User: The target is the response regulator Rcp1 from Cytophagales.

Target sequence: MPTKTIYLADDDPDDRFLIREAIKEVNPEIKIIETDNGLALLSLIREITEPESTLILLDMNMPKMNGLETITALRSDPTLPLIPAMMISTSYDHSLAEEAFRAGINGYMTKPVTYEGFIDMGHQLVARFLA

Starting minibinder: RERLRREGIRVRPLRATIDGRTVTFDVGVDEEGRIVEAHPDPSESRLSPEEIEAFFRKLEEEVEAERRR

Backbone model:
Amino acid sequence: MPTKTIYLADDDPDDRFLIREAIKEVNPEIKIIETDNGLALLSLIREITEPESTLILLDMNMPKMNGLETITALRSDPTLPLIPAMMISTSYDHSLAEEAFRAGINGYMTKPVTYEGFIDMGHQLVARFLA
Amino acid sequence: RERLRREGIRVRPLRATIDGRTVTFDVGVDEEGRIVEAHPDPSESRLSPEEIEAFFRKLEEEVEAERRR
Repeated sequence: MPTKTIYLADDDPDDRFLIREAIKEVNPEIKIIETDNGLALLSLIREITEPESTLILLDMNMPKMNGLETITALRSDPTLPLIPAMMISTSYDHSLAEEAFRAGINGYMTKPVTYEGFIDMGHQLVARFLA
Repeated sequence: RERLRREGIRVRPLRATIDGRTVTFDVGVDEEGRIVEAHPDPSESRLSPEEIEAFFRKLEEEVEAERRR
């Protein structure tokens, strides 16, 4: 069985901590690789060896390269593997969500406000993308 | 005062039809009626721009209909 891996790009260290802890509670064998911007994420994706068991979690607001710019780059470069990508944002914006889907995002969620909410998010992400 | 996502979030399928094809998204809504998640069925990960537009148009119609009851 290939190793299941989540690449998390989010510039908020508290959110990264909560997501990491939530995923570990859901399945401690999932490897989590963190970055704080989209440009760093793109560099890591070019080196992936097991894309079929990988999920990208992408924050909308990041320095250097925001979430929308990042998904656009991921999908416009044919040399990059097609890895499912979930956009996670602080609030729902109808036109921004539509733009993200046009750019090739595979799903959209708002960030939870409680630790229990992060656990639920972790269960949903694993079940939908890494089952 | 915080609510558990599982307890306060309702997820239901929303279907839009274009050119005889049906596109389905799972849409999650909180207790205030705000959209908190949207993701296509995994088998539909390669949606066309037209399918995306049809879905978001349908979603807007559903939100408007919900306001009217």

Expert: All the structures and binding outcomes discussed here are computed predictions, not measurements.

User: Does E37Q/S45Y strengthen the binding of the minibinder to the target?

Expert: No, predicted binding gets weaker. In the starting design, E37 on the binder's fourth strand rests against target M109, and loop residue S45 grazes target N106. The variant cannot be placed reliably on the target, and neither mutation can be singled out. The starting design remains the running best.

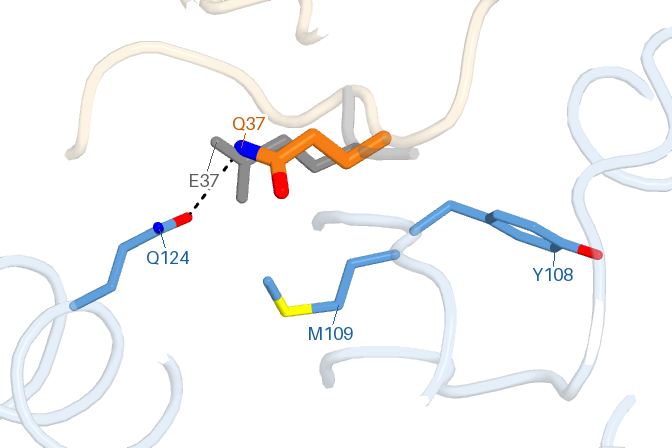
E37Q near target Y108, M109 and Q124, with the old side chain gray, the new one orange and target residues blue. Each close-up shows one of several predicted models, with close polar atoms joined by dashes; the discussion ignores those that don't recur across predictions.

User: So if I introduce I35V, does binding go down?

Expert: No, it is predicted to hold steady. Either side chain in this binder loop lies against target Y92, so isoleucine's extra methyl group seems dispensable. The mutation is not adopted here.

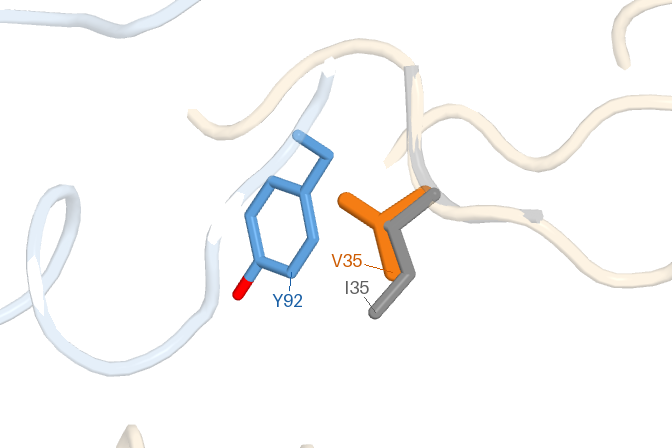
I35V beside target Y92.

User: Does E60R reduce binding to the target?

Expert: Yes, it reduces predicted binding and is set aside. E60, on the binder's helix, only brushes target H94. Arginine reverses the charge and lengthens the side chain, but with no dependable model of the complex, the cause is unclear.

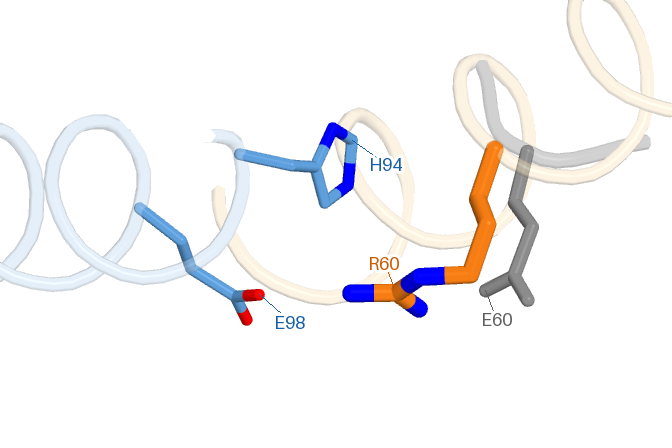
E60R with target H94 and E98.

User: Does E37D strengthen binding?

Expert: No, modelled binding weakens, and the binder's placement becomes uncertain. Aspartate keeps the charge but is one methylene shorter, so it may not reach target M109 as glutamate does. The binder keeps E37.

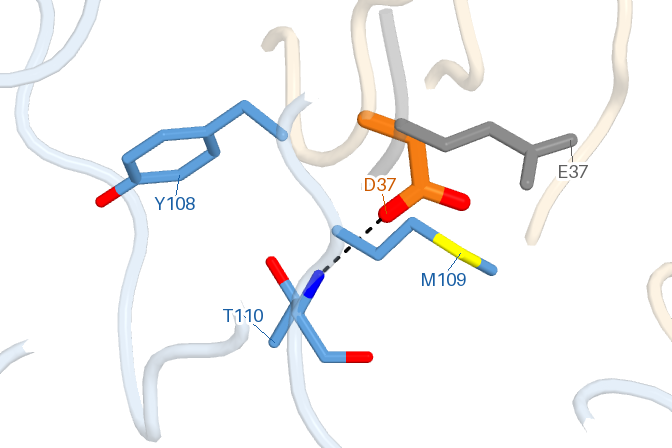
E37D alongside target Y108, M109 and T110.

User: If I introduce I35V/H39F, does binding go down?

Expert: No, predicted binding goes up, and this variant becomes the running best. Binder V35 still meets target Y92. On the fourth strand, H39 lies against target R128 and hydrogen-bonds to it, whereas F39 gives up that bond and nestles among target M86, G107, M109, R128 and F129. The binder also loses P40's backbone hydrogen bond and P42's contact, both with target R128. Since I35V alone changes little, the gain probably comes from burying phenylalanine in this largely nonpolar pocket.

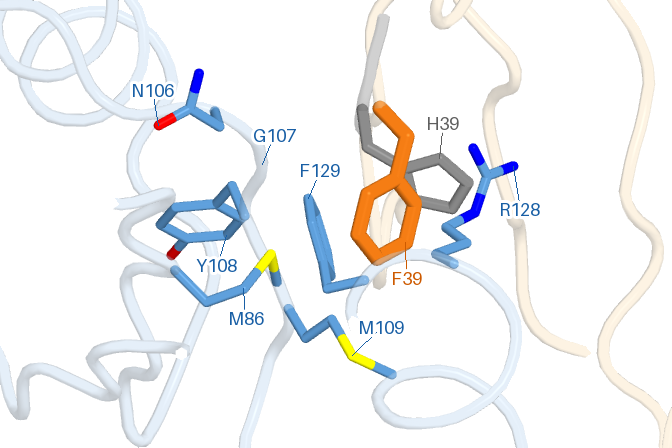
H39F among target M86, G107, M109, R128 and F129.

User: Does P40V reduce binding?

Expert: Yes, it reduces computed binding, so proline stays. On the binder's fourth strand, P40 touches target F101 and N106. Valine keeps the N106 contact and adds a backbone hydrogen bond to it, which its free NH probably allows. However, it leaves F101, and binder F39 loses target G107. Valine's branched shape may fit this spot poorly.

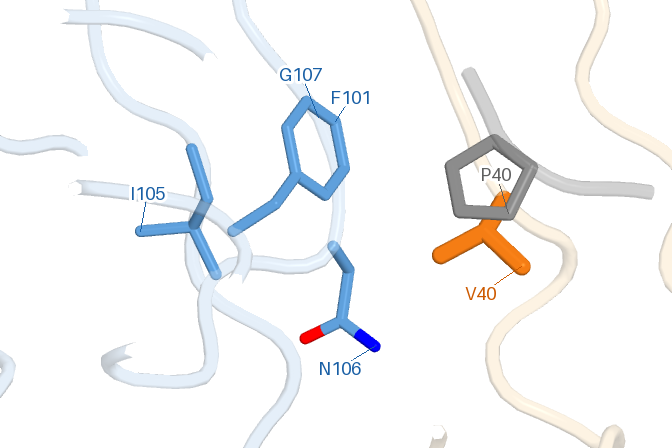
P40V with target F101, N106 and G107.

User: Does V35P/F39H strengthen binding?

Expert: No, binding is predicted to get far weaker, and no reliable complex emerges. Histidine returns a polar ring to the position that fills the pocket by target M86 and F129, while proline may distort the binder loop facing target Y92. Either could contribute, and neither is kept.

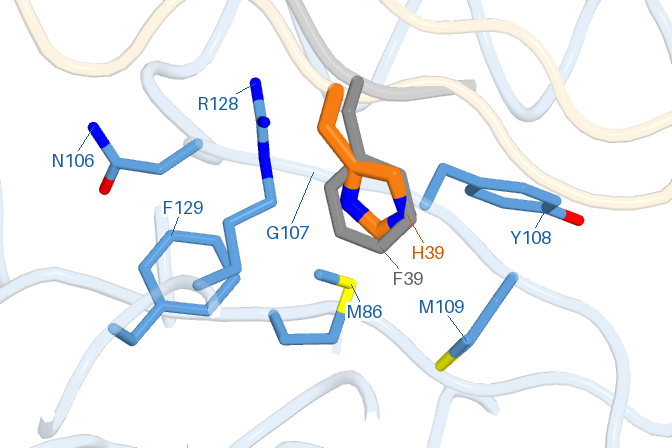
F39H among target M86, M109, R128 and F129.

User: So with F56T, does binding go down?

Expert: Yes, it drops sharply in the prediction. From the binder's helix, F56 spreads across target H94, A97, E98 and F101, with a backbone hydrogen bond to H94. The variant has no trustworthy placement, plausibly because small, polar threonine cannot cover that surface. F56 stays.

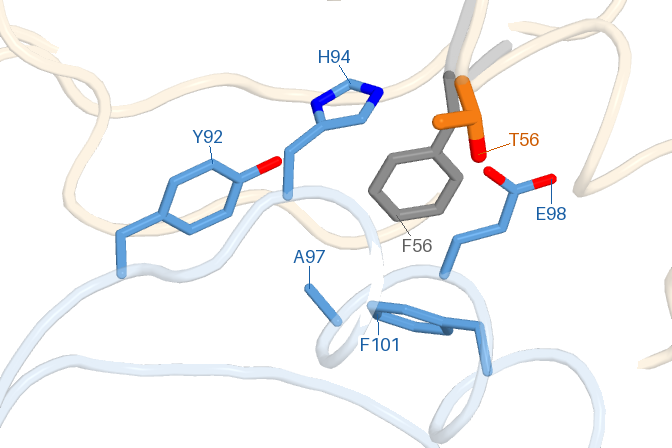
F56T laid onto the earlier design's pose, with target H94, A97, E98 and F101.

User: Does R5P/F39Y reduce binding?

Expert: Yes, it reduces predicted binding and is dropped. R5, on the binder's first strand, forms a salt bridge with target D120 and touches Q124, while proline makes no lasting contact. Binder Y39 retains only target R128 from the pocket. Binder P40 and P42 regain their R128 contacts, and F56 loses its hydrogen bond to target H94. The lost salt bridge and the poorer pocket fit could both matter.

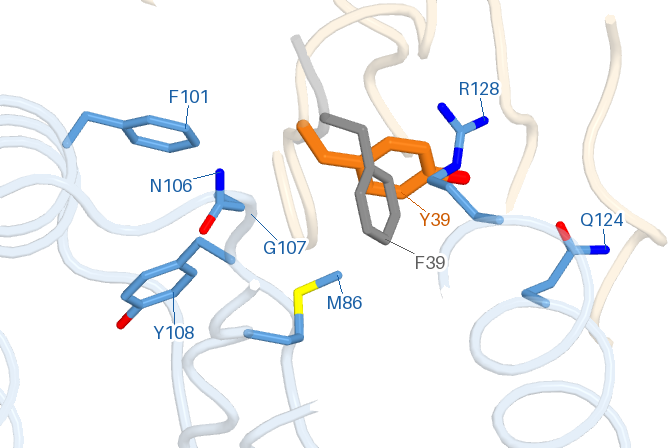
F39Y with target M86, G107 and R128.

User: Does V35P/I52L strengthen binding?

Expert: No, predicted binding gets much weaker, and the running best is unchanged. Binder V35 rests on target Y92, and I52, on the helix, lies against target F101 and R102. The variant yields no dependable complex to compare with. Both variants containing V35P fare very badly, which casts suspicion on proline in that loop, but leucine's different branching cannot be cleared.

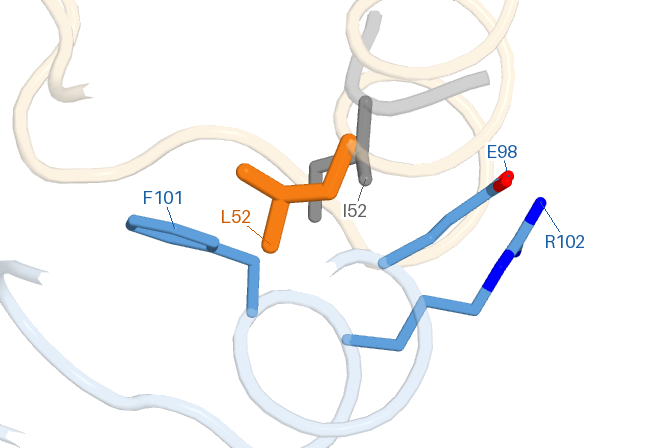
I52L laid onto the earlier design's pose, with target E98, F101 and R102.

User: If I introduce A38I/E60R, does binding go down?

Expert: No, predicted binding rises greatly, giving a new running best. On the fourth strand, binder I38 keeps alanine's contact with target F101 and its backbone hydrogen bond with Y108, and also reaches Y92. Binder R60 leans on target H94, which glutamate only skims. E60R alone fares worse in the starting design, which suggests that isoleucine filling space between aromatic rings matters. Still, the background differs and A38I is not tested alone, so the gain belongs to the pair.

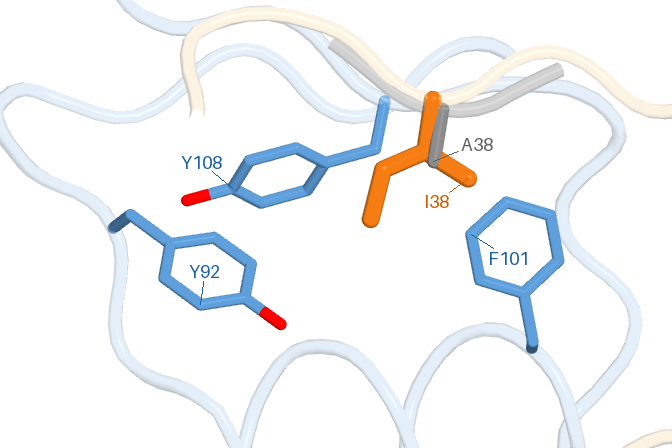
A38I among target Y92, F101 and Y108.

User: Does P40A reduce binding?

Expert: No, modelled binding holds, though the running best keeps proline. Like valine, alanine touches target N106 and forms a backbone hydrogen bond with it, while giving up F101, and binder F39 again loses target G107. Those shared losses therefore cannot by themselves explain valine's result. Alanine may simply be easier to accommodate, and new contacts from binder E7 to target E116 and binder D26 to target R128 may compensate.

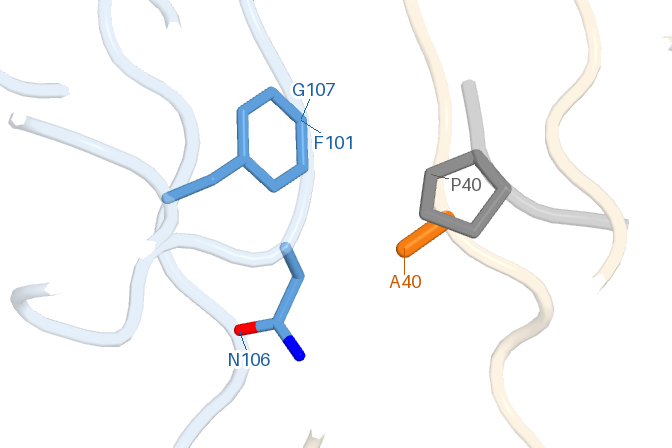
P40A with target F101, N106 and G107.

User: Does D26E/P49D strengthen binding?

Expert: No, predicted binding stays about the same, and neither mutation is carried forward. On the binder's third strand, E26 preserves aspartate's salt bridge with target R128, so either length of acidic side chain appears to serve. On the helix, D49 settles against target R102, which proline hardly reaches, but the pair brings no net benefit.

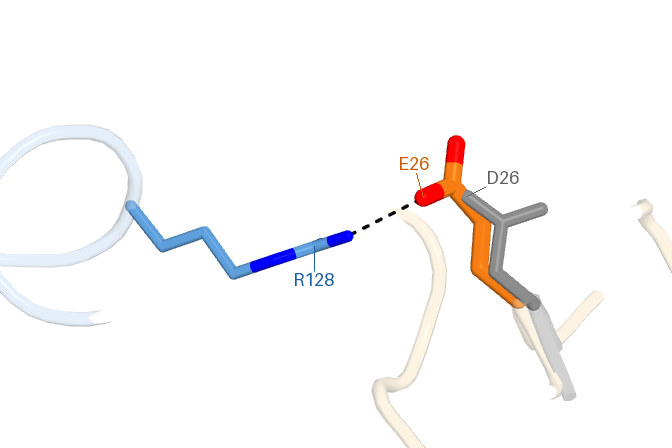
D26E facing target R128.

User: So with I38L/F39Y, does binding go down?

Expert: No, it holds steady in the prediction, and the running best keeps I38 and F39. Binder L38 retains target F101 and the backbone hydrogen bond with Y108 but loses Y92. Binder Y39 touches target M86, R128 and F129, missing G107 and M109, while binder E7 gains a hydrogen bond to target T114. Tyrosine engages more of the pocket here than it does alongside R5P, so its hydroxyl seems tolerable in some settings.

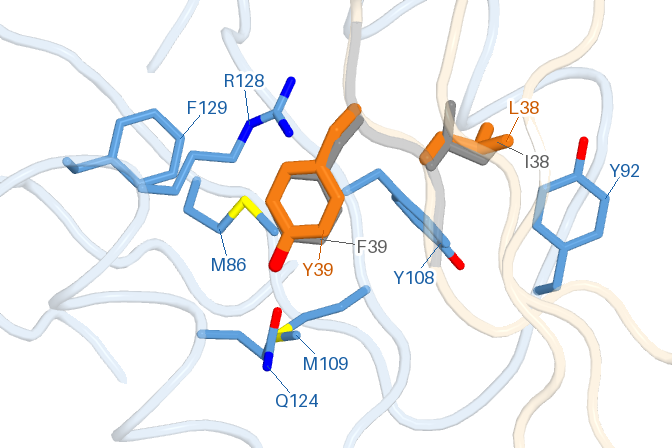
F39Y and I38L with target M86, Y92, Y108, R128 and F129.

User: Does I52W/R60N reduce binding?

Expert: Yes, it greatly reduces computed binding and is discarded. Both helix positions keep their partners, W52 against target F101 and R102 and N60 against target H94. The losses are elsewhere: binder F25 leaves target F101, binder F39 leaves target G107, and binder F56 loses its hydrogen bond to target H94. Bulky tryptophan may be wedging the surfaces apart, though the shorter side chain at 60 could share the blame.

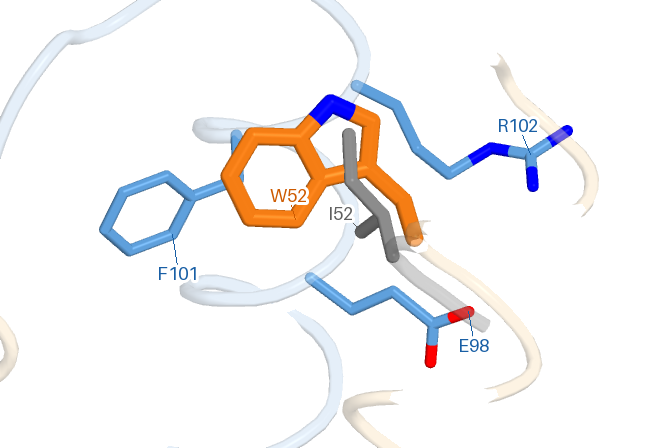
I52W beside target E98, F101 and R102.

User: Does G33V strengthen binding?

Expert: Yes, it strengthens predicted binding and becomes the running best. Neither glycine nor valine in this binder loop makes lasting contact with the target, so direct contacts do not explain the gain. Further along the chain, binder I38 now rests against target Y108. Valine allows fewer backbone conformations than glycine, and it may steady the loop leading into the fourth strand.

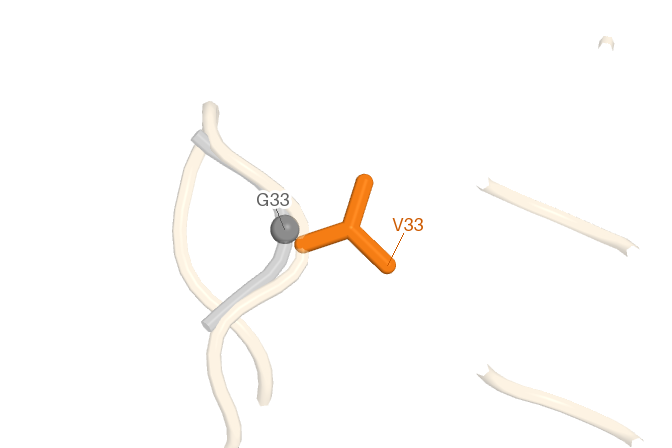
G33V, with no target residue close enough to be drawn.

User: If I introduce R6Y/V35L, does binding go down?

Expert: Yes, predicted binding drops steeply, so neither mutation is kept. R6, on the binder's first strand, forms a salt bridge with target D120. Tyrosine touches target E116, G117 and D120 but has no positive charge to offer this acidic patch. Binder L35 still meets target Y92, and binder V36 gains a hydrogen bond to target T110, yet binder I38, F39 and L59 lose their packing against target Y108, G107 and H94, respectively. The missing charge pair, a shift caused by the larger leucine, or both may be responsible.

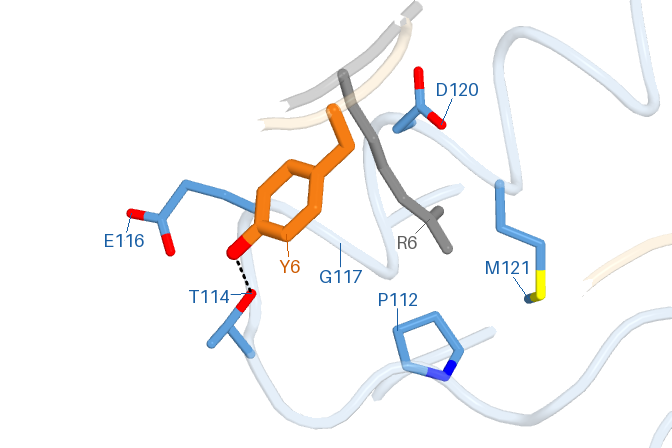
R6Y near target E116, G117 and D120.

User: Does R5L/F39I reduce binding?

Expert: Yes, it reduces modelled binding, and the running best stands. Binder L5 still touches target Q124 but cannot replace arginine's salt bridge with D120. Binder I39 reaches target M86 and R128 while missing G107, M109 and F129, and binder I38 no longer packs against target Y108. Isoleucine probably fills the pocket less well than a flat ring, though its effect cannot be separated from the lost charge.

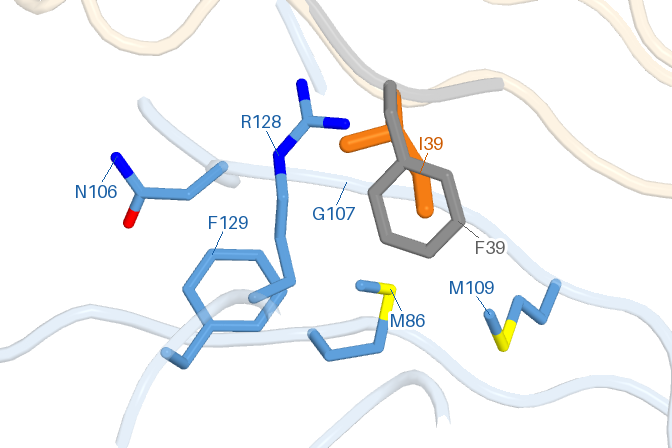
F39I among target M86, G107, M109, R128 and F129.

User: Does D26S/L59R strengthen binding?

Expert: No, predicted binding gets far weaker, and the variant is dropped. It has no reliable placement, so only the old contacts offer clues. Serine cannot form the salt bridge that binder D26 makes with target R128. On the helix, arginine puts a long, charged side chain where nonpolar L59 lies against target H94. Either change could be costly.

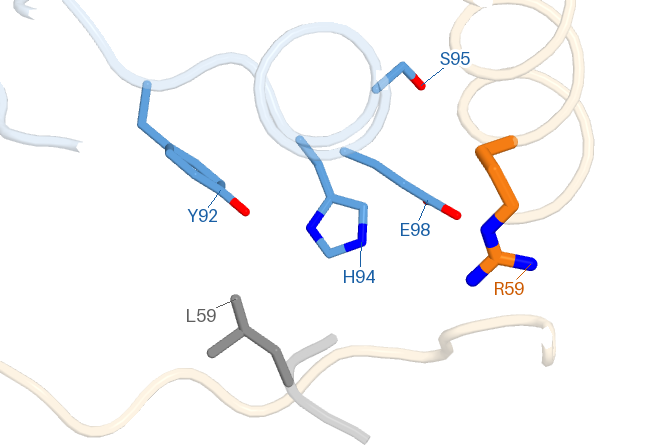
L59R laid onto the earlier design's pose, with target Y92, H94, S95 and E98.

User: Which design is best overall?

Expert: It is the starting design with G33V/I35V/A38I/H39F/E60R. It is predicted to bind far better than the start, and its interface is modelled with confidence.

Final sequence: RERLRREGIRVRPLRATIDGRTVTFDVGVDEEVRVVEIFPDPSESRLSPEEIEAFFRKLREEVEAERRR

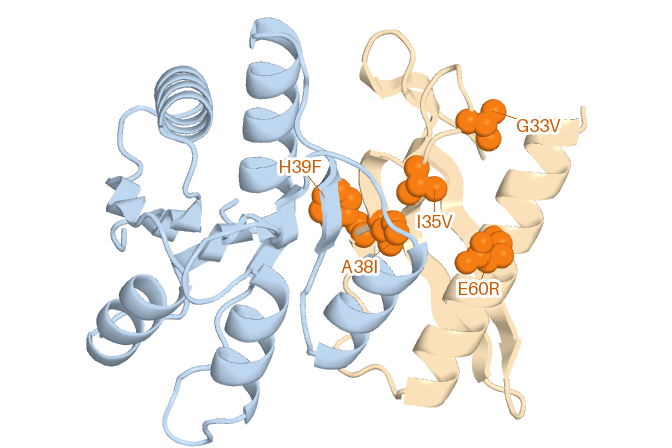
The whole final complex, with the target pale blue, the binder pale orange and the side chains that differ from the start as orange spheres.

User: What does this target want from a binder?

Expert: The predictions favor a binder strand that pairs with the target's backbone, V36 with target T110 and I38 with target Y108, and carries nonpolar side chains. Phenylalanine at 39 makes the fullest contact with the pocket of target M86, G107, M109, R128 and F129. Isoleucine suits 38, between target Y92 and F101, although leucine at 38 and tyrosine at 39 are tolerated together. Around them, the predictions favor valine or isoleucine at 35, glutamate at 37, proline or alanine at 40, and valine over glycine at 33, away from the target.

On the binder's helix, they favor a phenylalanine ring at 56 covering target H94, A97, E98 and F101, flanked by I52 and L59. Arginine at 60 appears in an improvement only together with A38I. At the edges, they favor complementary charges, with binder R5 and R6 facing target D120 and an acidic residue at 26 facing target R128.

The clearest things to avoid are threonine at 56, aspartate at 37 and valine at 40, each of which weakens predicted binding alone. Proline at 35, tryptophan at 52, histidine or isoleucine at 39 and removal of the salt bridges also look unfavorable, though that evidence comes from paired mutations.